Editing a minibinder against a bacterial EthD domain-containing protein

The target is a bacterial EthD domain-containing protein.

Target sequence: MVKAIYLIRRKSDLSTEDFHRYWRDVHGAIAARIPGLRRYVQCHAVTANGDQSEYDGAAEAWFDDMEAVRRAVASPEYAAARADEARFIDLDRTTLIFTEEVPILA

Starting binder sequence: DDEDDEELRELIVENIALMIRFLLENGPDEDSIIRAVKKLIDAFLMVFLGDGDDREDYYELREEVFDELEEYFEDDPDLVEVIEKARRQ

Folding the sequences together gives this model.
Amino acid sequence: MVKAIYLIRRKSDLSTEDFHRYWRDVHGAIAARIPGLRRYVQCHAVTANGDQSEYDGAAEAWFDDMEAVRRAVASPEYAAARADEARFIDLDRTTLIFTEEVPILA
Amino acid sequence: DDEDDEELRELIVENIALMIRFLLENGPDEDSIIRAVKKLIDAFLMVFLGDGDDREDYYELREEVFDELEEYFEDDPDLVEVIEKARRQ
């Protein structure tokens, strides 16, 4: 199982409140349609975004393997989700990694 | 396998093209669009190459994707210029 972690920052012209509301209430339904997505969780930052914080949240997405990820990114649902990101995400300052979870404390 | 990878690449290029057109219609300015296009392509390359163990394969695929995008938009020279600016980033 592969877990994608996508760290995002709000666009500079959005309030924190407007960013979290759009992500939860609008973008979430769009992203949830991506094929092969076994689980999808939005991690909204709960601490103040201090002077030096770079991220307002992280999206976590689970796929069976990297082949499933490649099929997902080739889908029109993925294209729609990525296009929608331009409405609320600072696309210059995102980070995406693909990981394998190793549980240490279950 | 090579045939499956080529088909998958074609689908990925078509999706990138769709996203570029959407960004042009809805983006705030050209510089932001160029940076967003570069980010999209880099993310697709990371996914397509998997664990990314051959740097030469990365740059070769990157050039192929940009070439295919310019061919896809060949009748729009202003858009081709945007794609070329993203390639140079």

Every structure and outcome here comes from computation, and none was measured in an assay.

Round 1 made the edit L8D in the binder's first helix. The starting design, which served as the reference, had no reliable pose on the target, so no contacts could be assigned to Leu8. Predicted binding was essentially unchanged. Trading a hydrophobic side chain for an acidic one left the placement uncertain, and the edit was not kept.

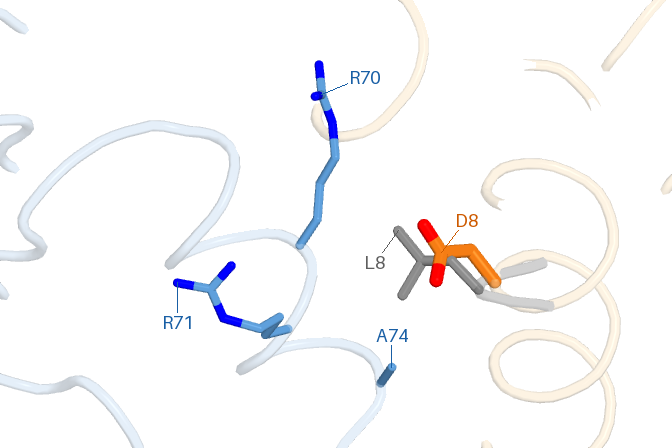
L8D near target Arg70, Arg71 and Ala74, with the old side chain in gray, the new one in orange and target residues in blue. Dashes in these pictures mark polar contacts in a single prediction; the text follows the consensus of the predictions, so the two can differ.

Round 2 tried R35E in the second helix, where Arg35 likewise had no known partner. The variant underperformed the reference in silico and still lacked a dependable pose. Reversing the charge may have been unfavorable, but there were no contacts to check that idea against.

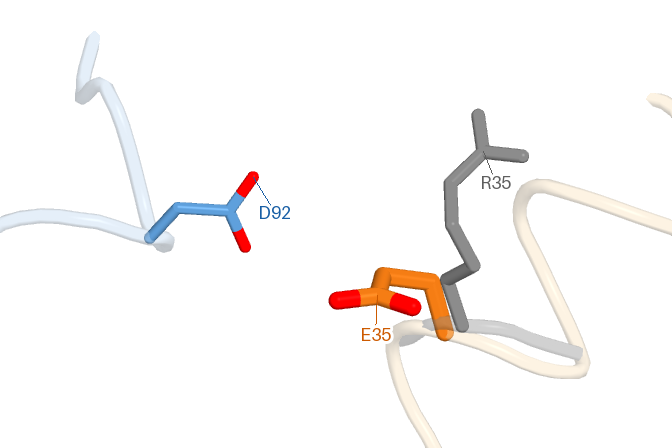
R35E beside target Asp92.

Round 3 replaced the same arginine through R35P. Predicted binding was reduced, and the pose remained unresolved. Proline removes the positive charge and lacks the backbone NH that a helix uses for hydrogen bonding, so either could have mattered.

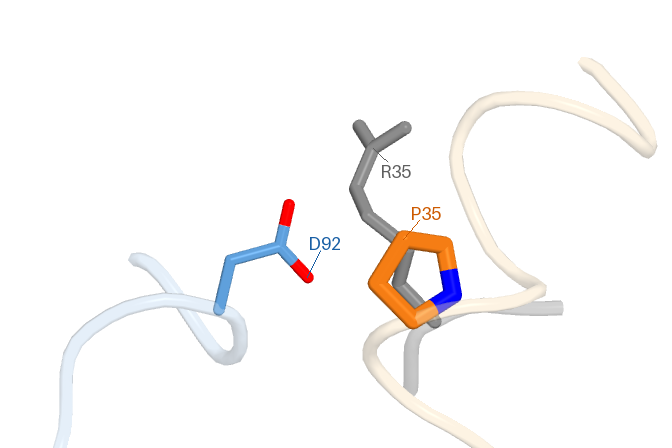
R35P beside target Asp92.

In round 4, V47A shortened a valine late in the second helix, its contacts also unknown. This design underperformed in silico. No trustworthy placement emerged, so a loss of hydrophobic surface is only a possible explanation.

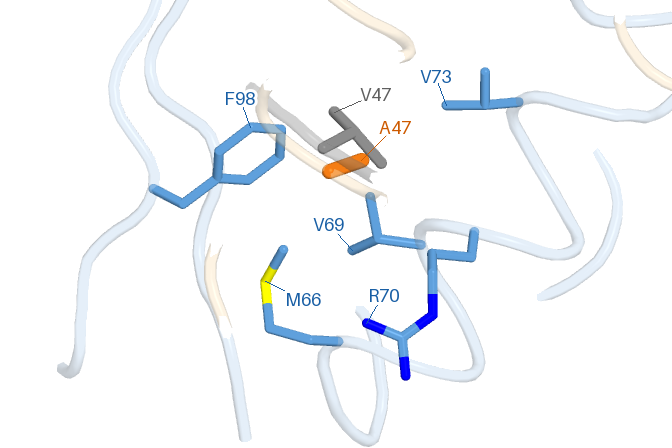
V47A with target Met66, Val69, Arg70, Val73 and Phe98.

Round 5 combined L11E in the first helix with F48R in the second, turning two hydrophobic residues with no established contacts into charged ones. Predicted binding was reduced. The binder was still not placed with any certainty, and this round alone could not separate the two edits.

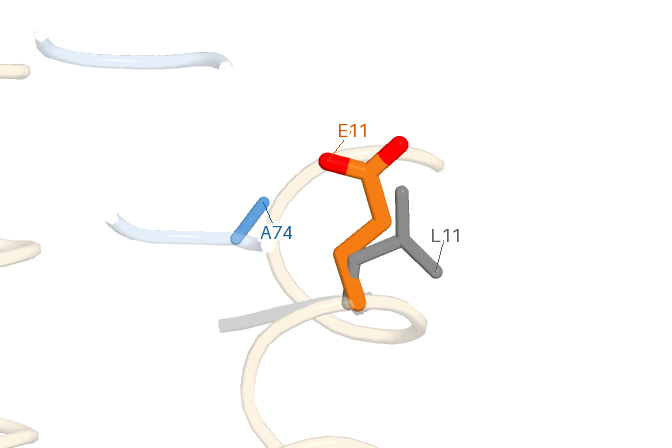
L11E near target Ala74.

Round 6 paired L8N with R35D, at two positions whose partners were still undefined. The pair underperformed in silico, again without a settled pose. Since an acid at position 8 had made little difference and both earlier replacements of Arg35 had lowered predicted binding, R35D was the likelier cause.

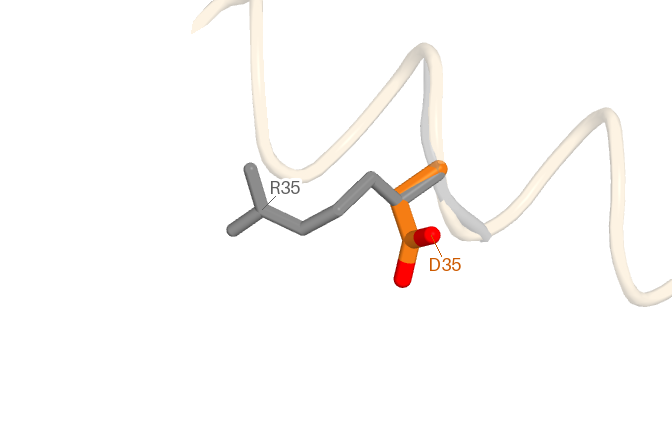
R35D, with no target residue close enough to be drawn.

Round 7 tested L11E alone, with no contacts known for the leucine. Predicted binding stayed about level, and the pose stayed uncertain. This pointed to F48R as the probable liability in round 5, although the two edits might have interacted. The starting design remained the reference.

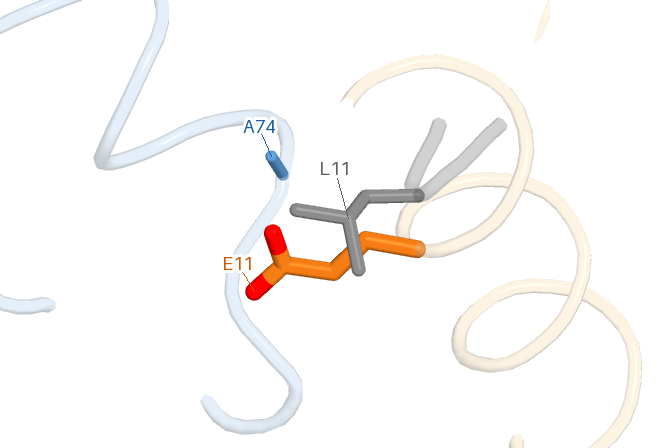
L11E alone, near target Ala74.

Round 8 introduced A36I in the second helix, where the alanine had no assignable contacts. The variant outperformed the reference in silico. The binder now had a credible pose, with Ile36 resting against Leu91 in a target loop. The larger, branched side chain probably supplied a hydrophobic anchor that alanine was too short to offer. This design became the reference.

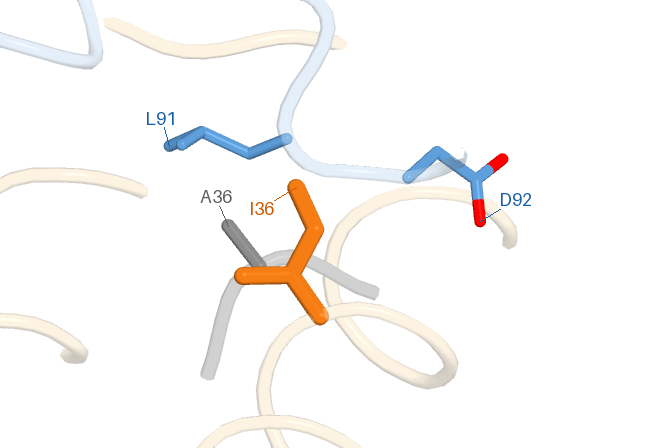
A36I with target Leu91 and Asp92.

Round 9 made L40M, one helical turn further on, where Leu40 only grazed target Arg82. Predicted binding was improved. Met40 made equally slight contact with Arg82, but binder Met19 began to pack against target Ala83, while the backbone of binder Phe48 lost a hydrogen bond to target Arg70. The flexible methionine may have let the helices settle differently, since its own contacts do not explain the gain. L40M was carried forward.

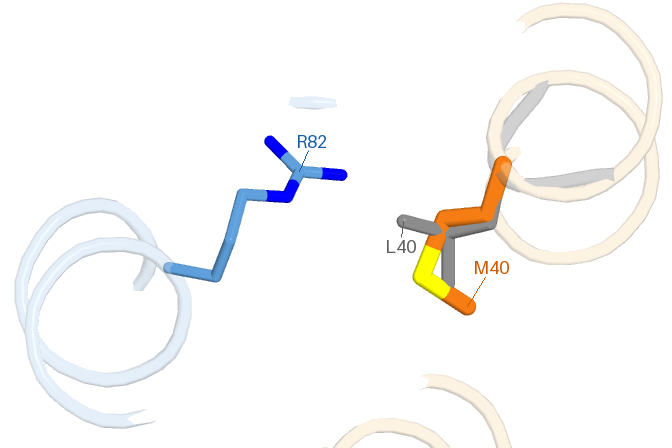
L40M near target Arg82.

Round 10 combined F22I and I36V. In the first helix, Phe22 had lain against target Ala83 and Ala86, while Ile36 had packed against target Leu91 and Asp92. Predicted binding was greatly reduced, and the model no longer placed the binder reliably. Both edits removed hydrophobic bulk from the interface, and either could have been responsible.

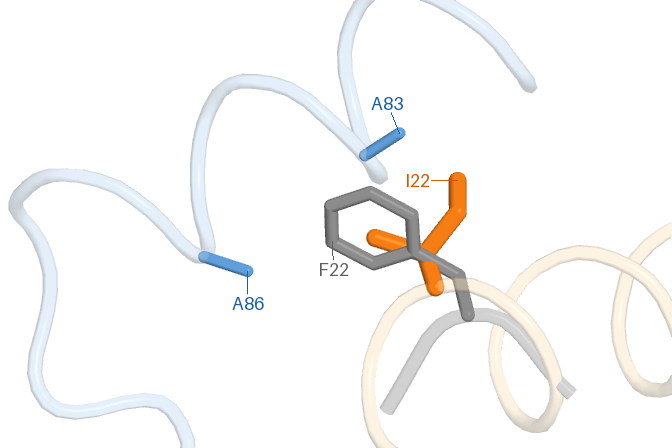
F22I with target Ala83 and Ala86.

Round 11 brought together N15P and F48Y. Asn15, in the first helix, had hydrogen-bonded to the backbone of target Val73, Ala74 and Ser75 and touched Ala79, whereas Phe48 had only brushed target Arg70. The variant underperformed by a wide margin in silico and lost its defined pose. Proline cannot donate those hydrogen bonds and tends to bend a helix, which makes N15P the stronger suspect, though the added hydroxyl of Tyr48 was not tested separately.

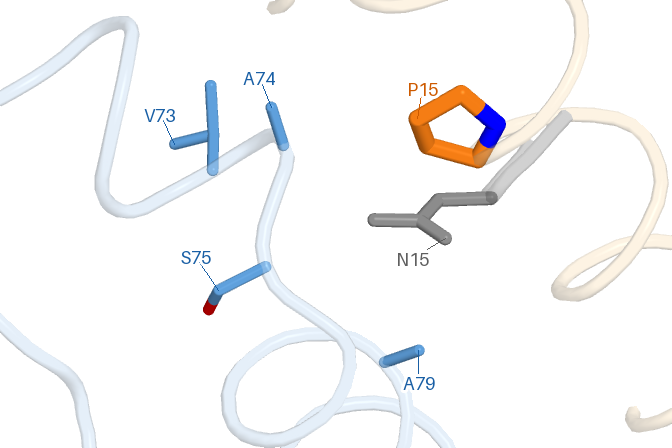
N15P with target Val73, Ala74, Ser75 and Ala79.

Round 12 paired D1S with F22I. Asp1, at the binder's N-terminus, had no lasting contact with the target, and Phe22 had covered target Ala83 and Ala86. This design outperformed the reference in silico. Ser1 stayed clear of the target and Ile22 kept only Ala83, while binder Asn15 lost its bond to target Ala74 and binder Met19 left Ala83. These contacts do not account for the improvement, and neither edit can claim it alone. The result did show that Ile22 could be accommodated, suggesting that I36V had done the damage in round 10. Both edits entered the reference.

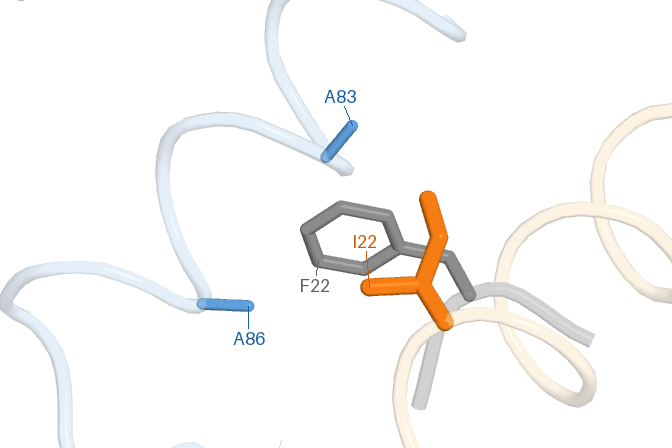
F22I, here made alongside D1S, with target Ala83 and Ala86.

Round 13 tested M46W in the second helix, where Met46 had packed against Leu96 and Phe98 on a target strand. Predicted binding fell sharply. Trp46 held no consistent contact with the target, and binder Lys39 stopped packing against target Asp92. A slender, flexible methionine can adapt to this hydrophobic patch, whereas the rigid indole was probably too large to fit.

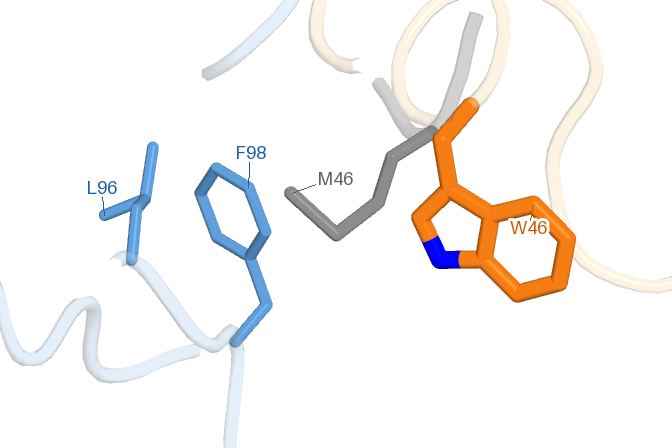
M46W with target Leu96 and Phe98.

Round 14 made G50W in the loop after the second helix, where Gly50 had only just reached target Arg70. The variant performed on a par with the reference in silico. Trp50 lay against target Met66 and Phe98, and binder Val47 also gained contact with Met66. The added packing may have been offset by the loss of glycine's backbone freedom, a reminder that more contact need not mean better predicted binding. The edit was not kept.

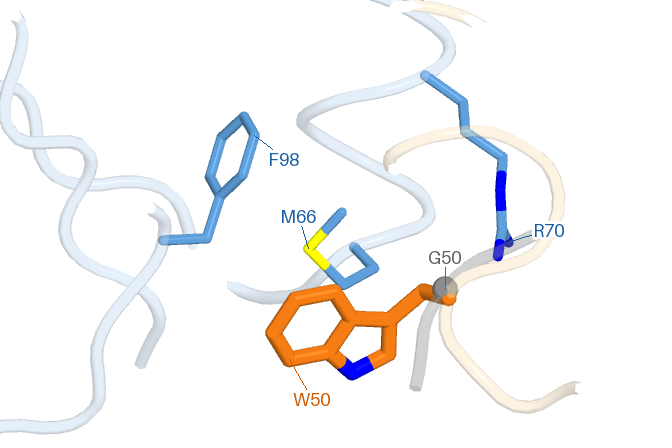
G50W with target Met66, Arg70 and Phe98.

Round 15 combined I12T in the first helix with A43T in the second. Ile12 had packed against target Val73 and Ala74, and Ala43 had lightly touched target Leu96. Predicted binding was greatly improved. Thr12 kept only Val73, and Thr43 remained at the fringe of Leu96. The new contacts came from other binder residues: Leu8 met target Ala74, and Phe48 settled against target Arg70 and Val73. A smaller residue at position 12 may have let its neighbors sit closer to this target helix, but neither edit was tested alone. The pair was carried into the reference.

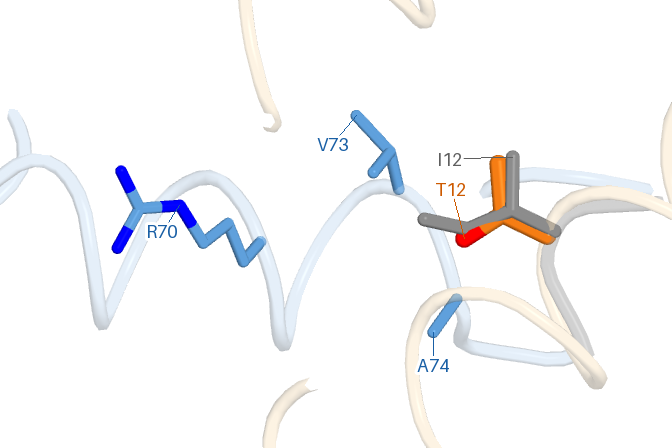
I12T with target Arg70, Val73 and Ala74.

Round 16 made N26G at the end of the first helix and V37A in the second. Neither original residue had persistent contact with the target. The variant strongly underperformed in silico, and its pose moved. Gly26 just reached target Arg87, and Ala37 stayed away from the target. Binder Met19 and Leu23 gained packing on target Ala83, and binder Asn15 regained its bond to target Ala74, but binder Leu8, Leu11 and Thr12 lost their respective contacts with target Arg70, Ala74 and Val73. Glycine can loosen a helix and a shortened valine can weaken a core, so the cause may have lain within the binder's fold.

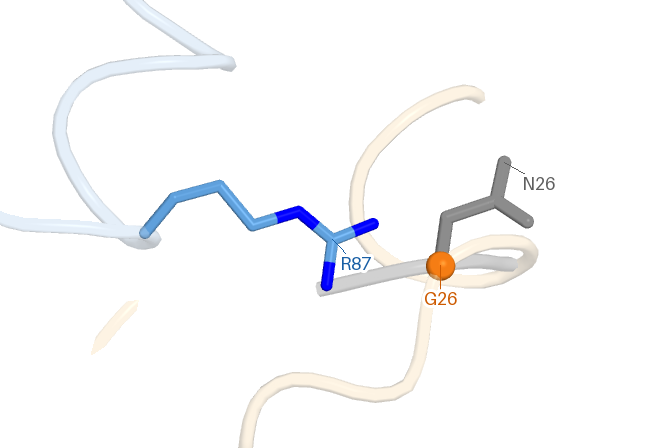
N26G near target Arg87.

Round 17 paired N26G with R87S, the latter in the binder's fourth helix. Both old residues lay away from the interface. Predicted binding was much reduced. Neither new residue engaged the target, yet the pose shifted: binder Leu11 and Thr12 lost their packing, and binder Asn15 exchanged its backbone partner, target Val73, for Ala74 and came against target Pro76. As the edit shared by two similar results, N26G was the likely cause, although it was never isolated.

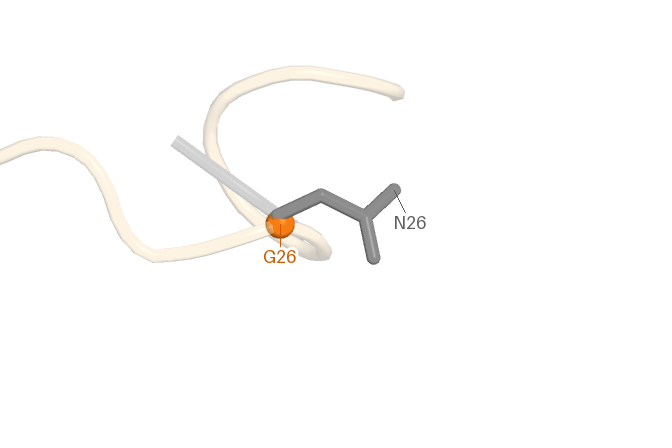
N26G, with no target residue near enough to be shown.

Round 18 tried R35I. In the reference, Arg35 packed against target Asp92 and formed a salt bridge with it. The variant underperformed heavily in silico. Ile35 touched target Leu91 instead, and the pose changed, with binder Leu11 and Thr12 losing their contacts and binder Asn15 sliding toward target Pro76. Hydrophobic contact apparently could not replace the charge pair. That reading also fits the earlier glutamate, proline and aspartate variants, none of which could form the salt bridge.

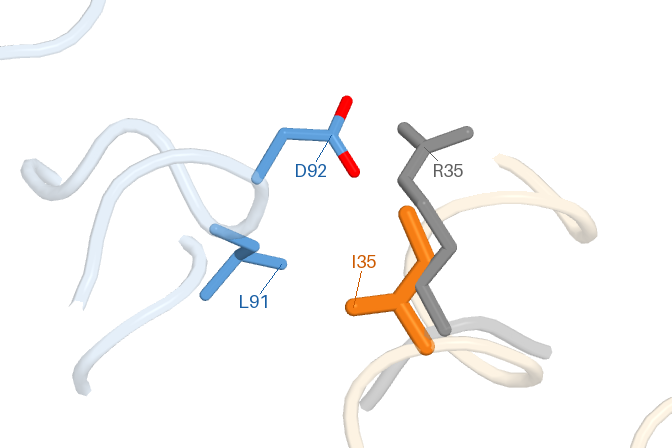
R35I with target Leu91 and Asp92.

The best design overall came from round 15 and carried D1S, I12T, F22I, A36I, L40M and A43T. It far outperformed the starting design in silico and had a confidently predicted interface.

Final binder sequence: SDEDDEELRELTVENIALMIRILLENGPDEDSIIRIVKKMIDTFLMVFLGDGDDREDYYELREEVFDELEEYFEDDPDLVEVIEKARRQ

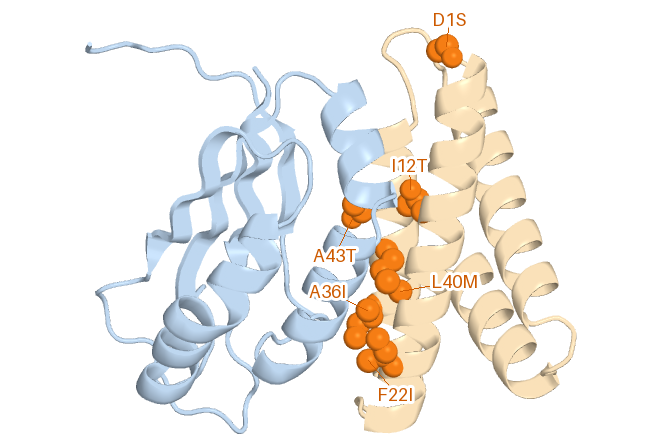
The whole final complex, with the target in pale blue, the binder in pale orange and the side chains that differ from the start as orange spheres.

For this target, the predictions favor a binder that presents two helices, combining fitted hydrophobic packing with a few polar anchors. On the first helix, Leu8, Leu11 and Thr12 cover the target's stretch from Arg70 to Ala74, and Met19 and Ile22 meet target Arg82 and Ala83. Modest side chains appear sufficient at positions 12 and 22. Between them, position 15 appears to need a hydrogen-bonding side chain such as asparagine, which reaches the backbone of target Val73 and Ser75.

On the second helix, the predictions favor arginine at position 35 for target Asp92 and a hydrophobic residue as large as isoleucine at 36 for target Leu91, with Lys39 bonding to the backbone of target Thr94. Methionine is preferred to leucine at 40, and its flexibility seems to suit position 46, against target Leu96 and Phe98. Val47 and Phe48 supply nonpolar packing around target Val69, Arg70 and Val73, and the backbone of Val47 hydrogen-bonds to Arg70.

The predictions argue against removing the charge at binder position 35, placing tryptophan at 46 or shrinking 47 to alanine. Less directly, because these came in paired edits, they also disfavor proline at 15, glycine at 26, valine at 36 and arginine at 48.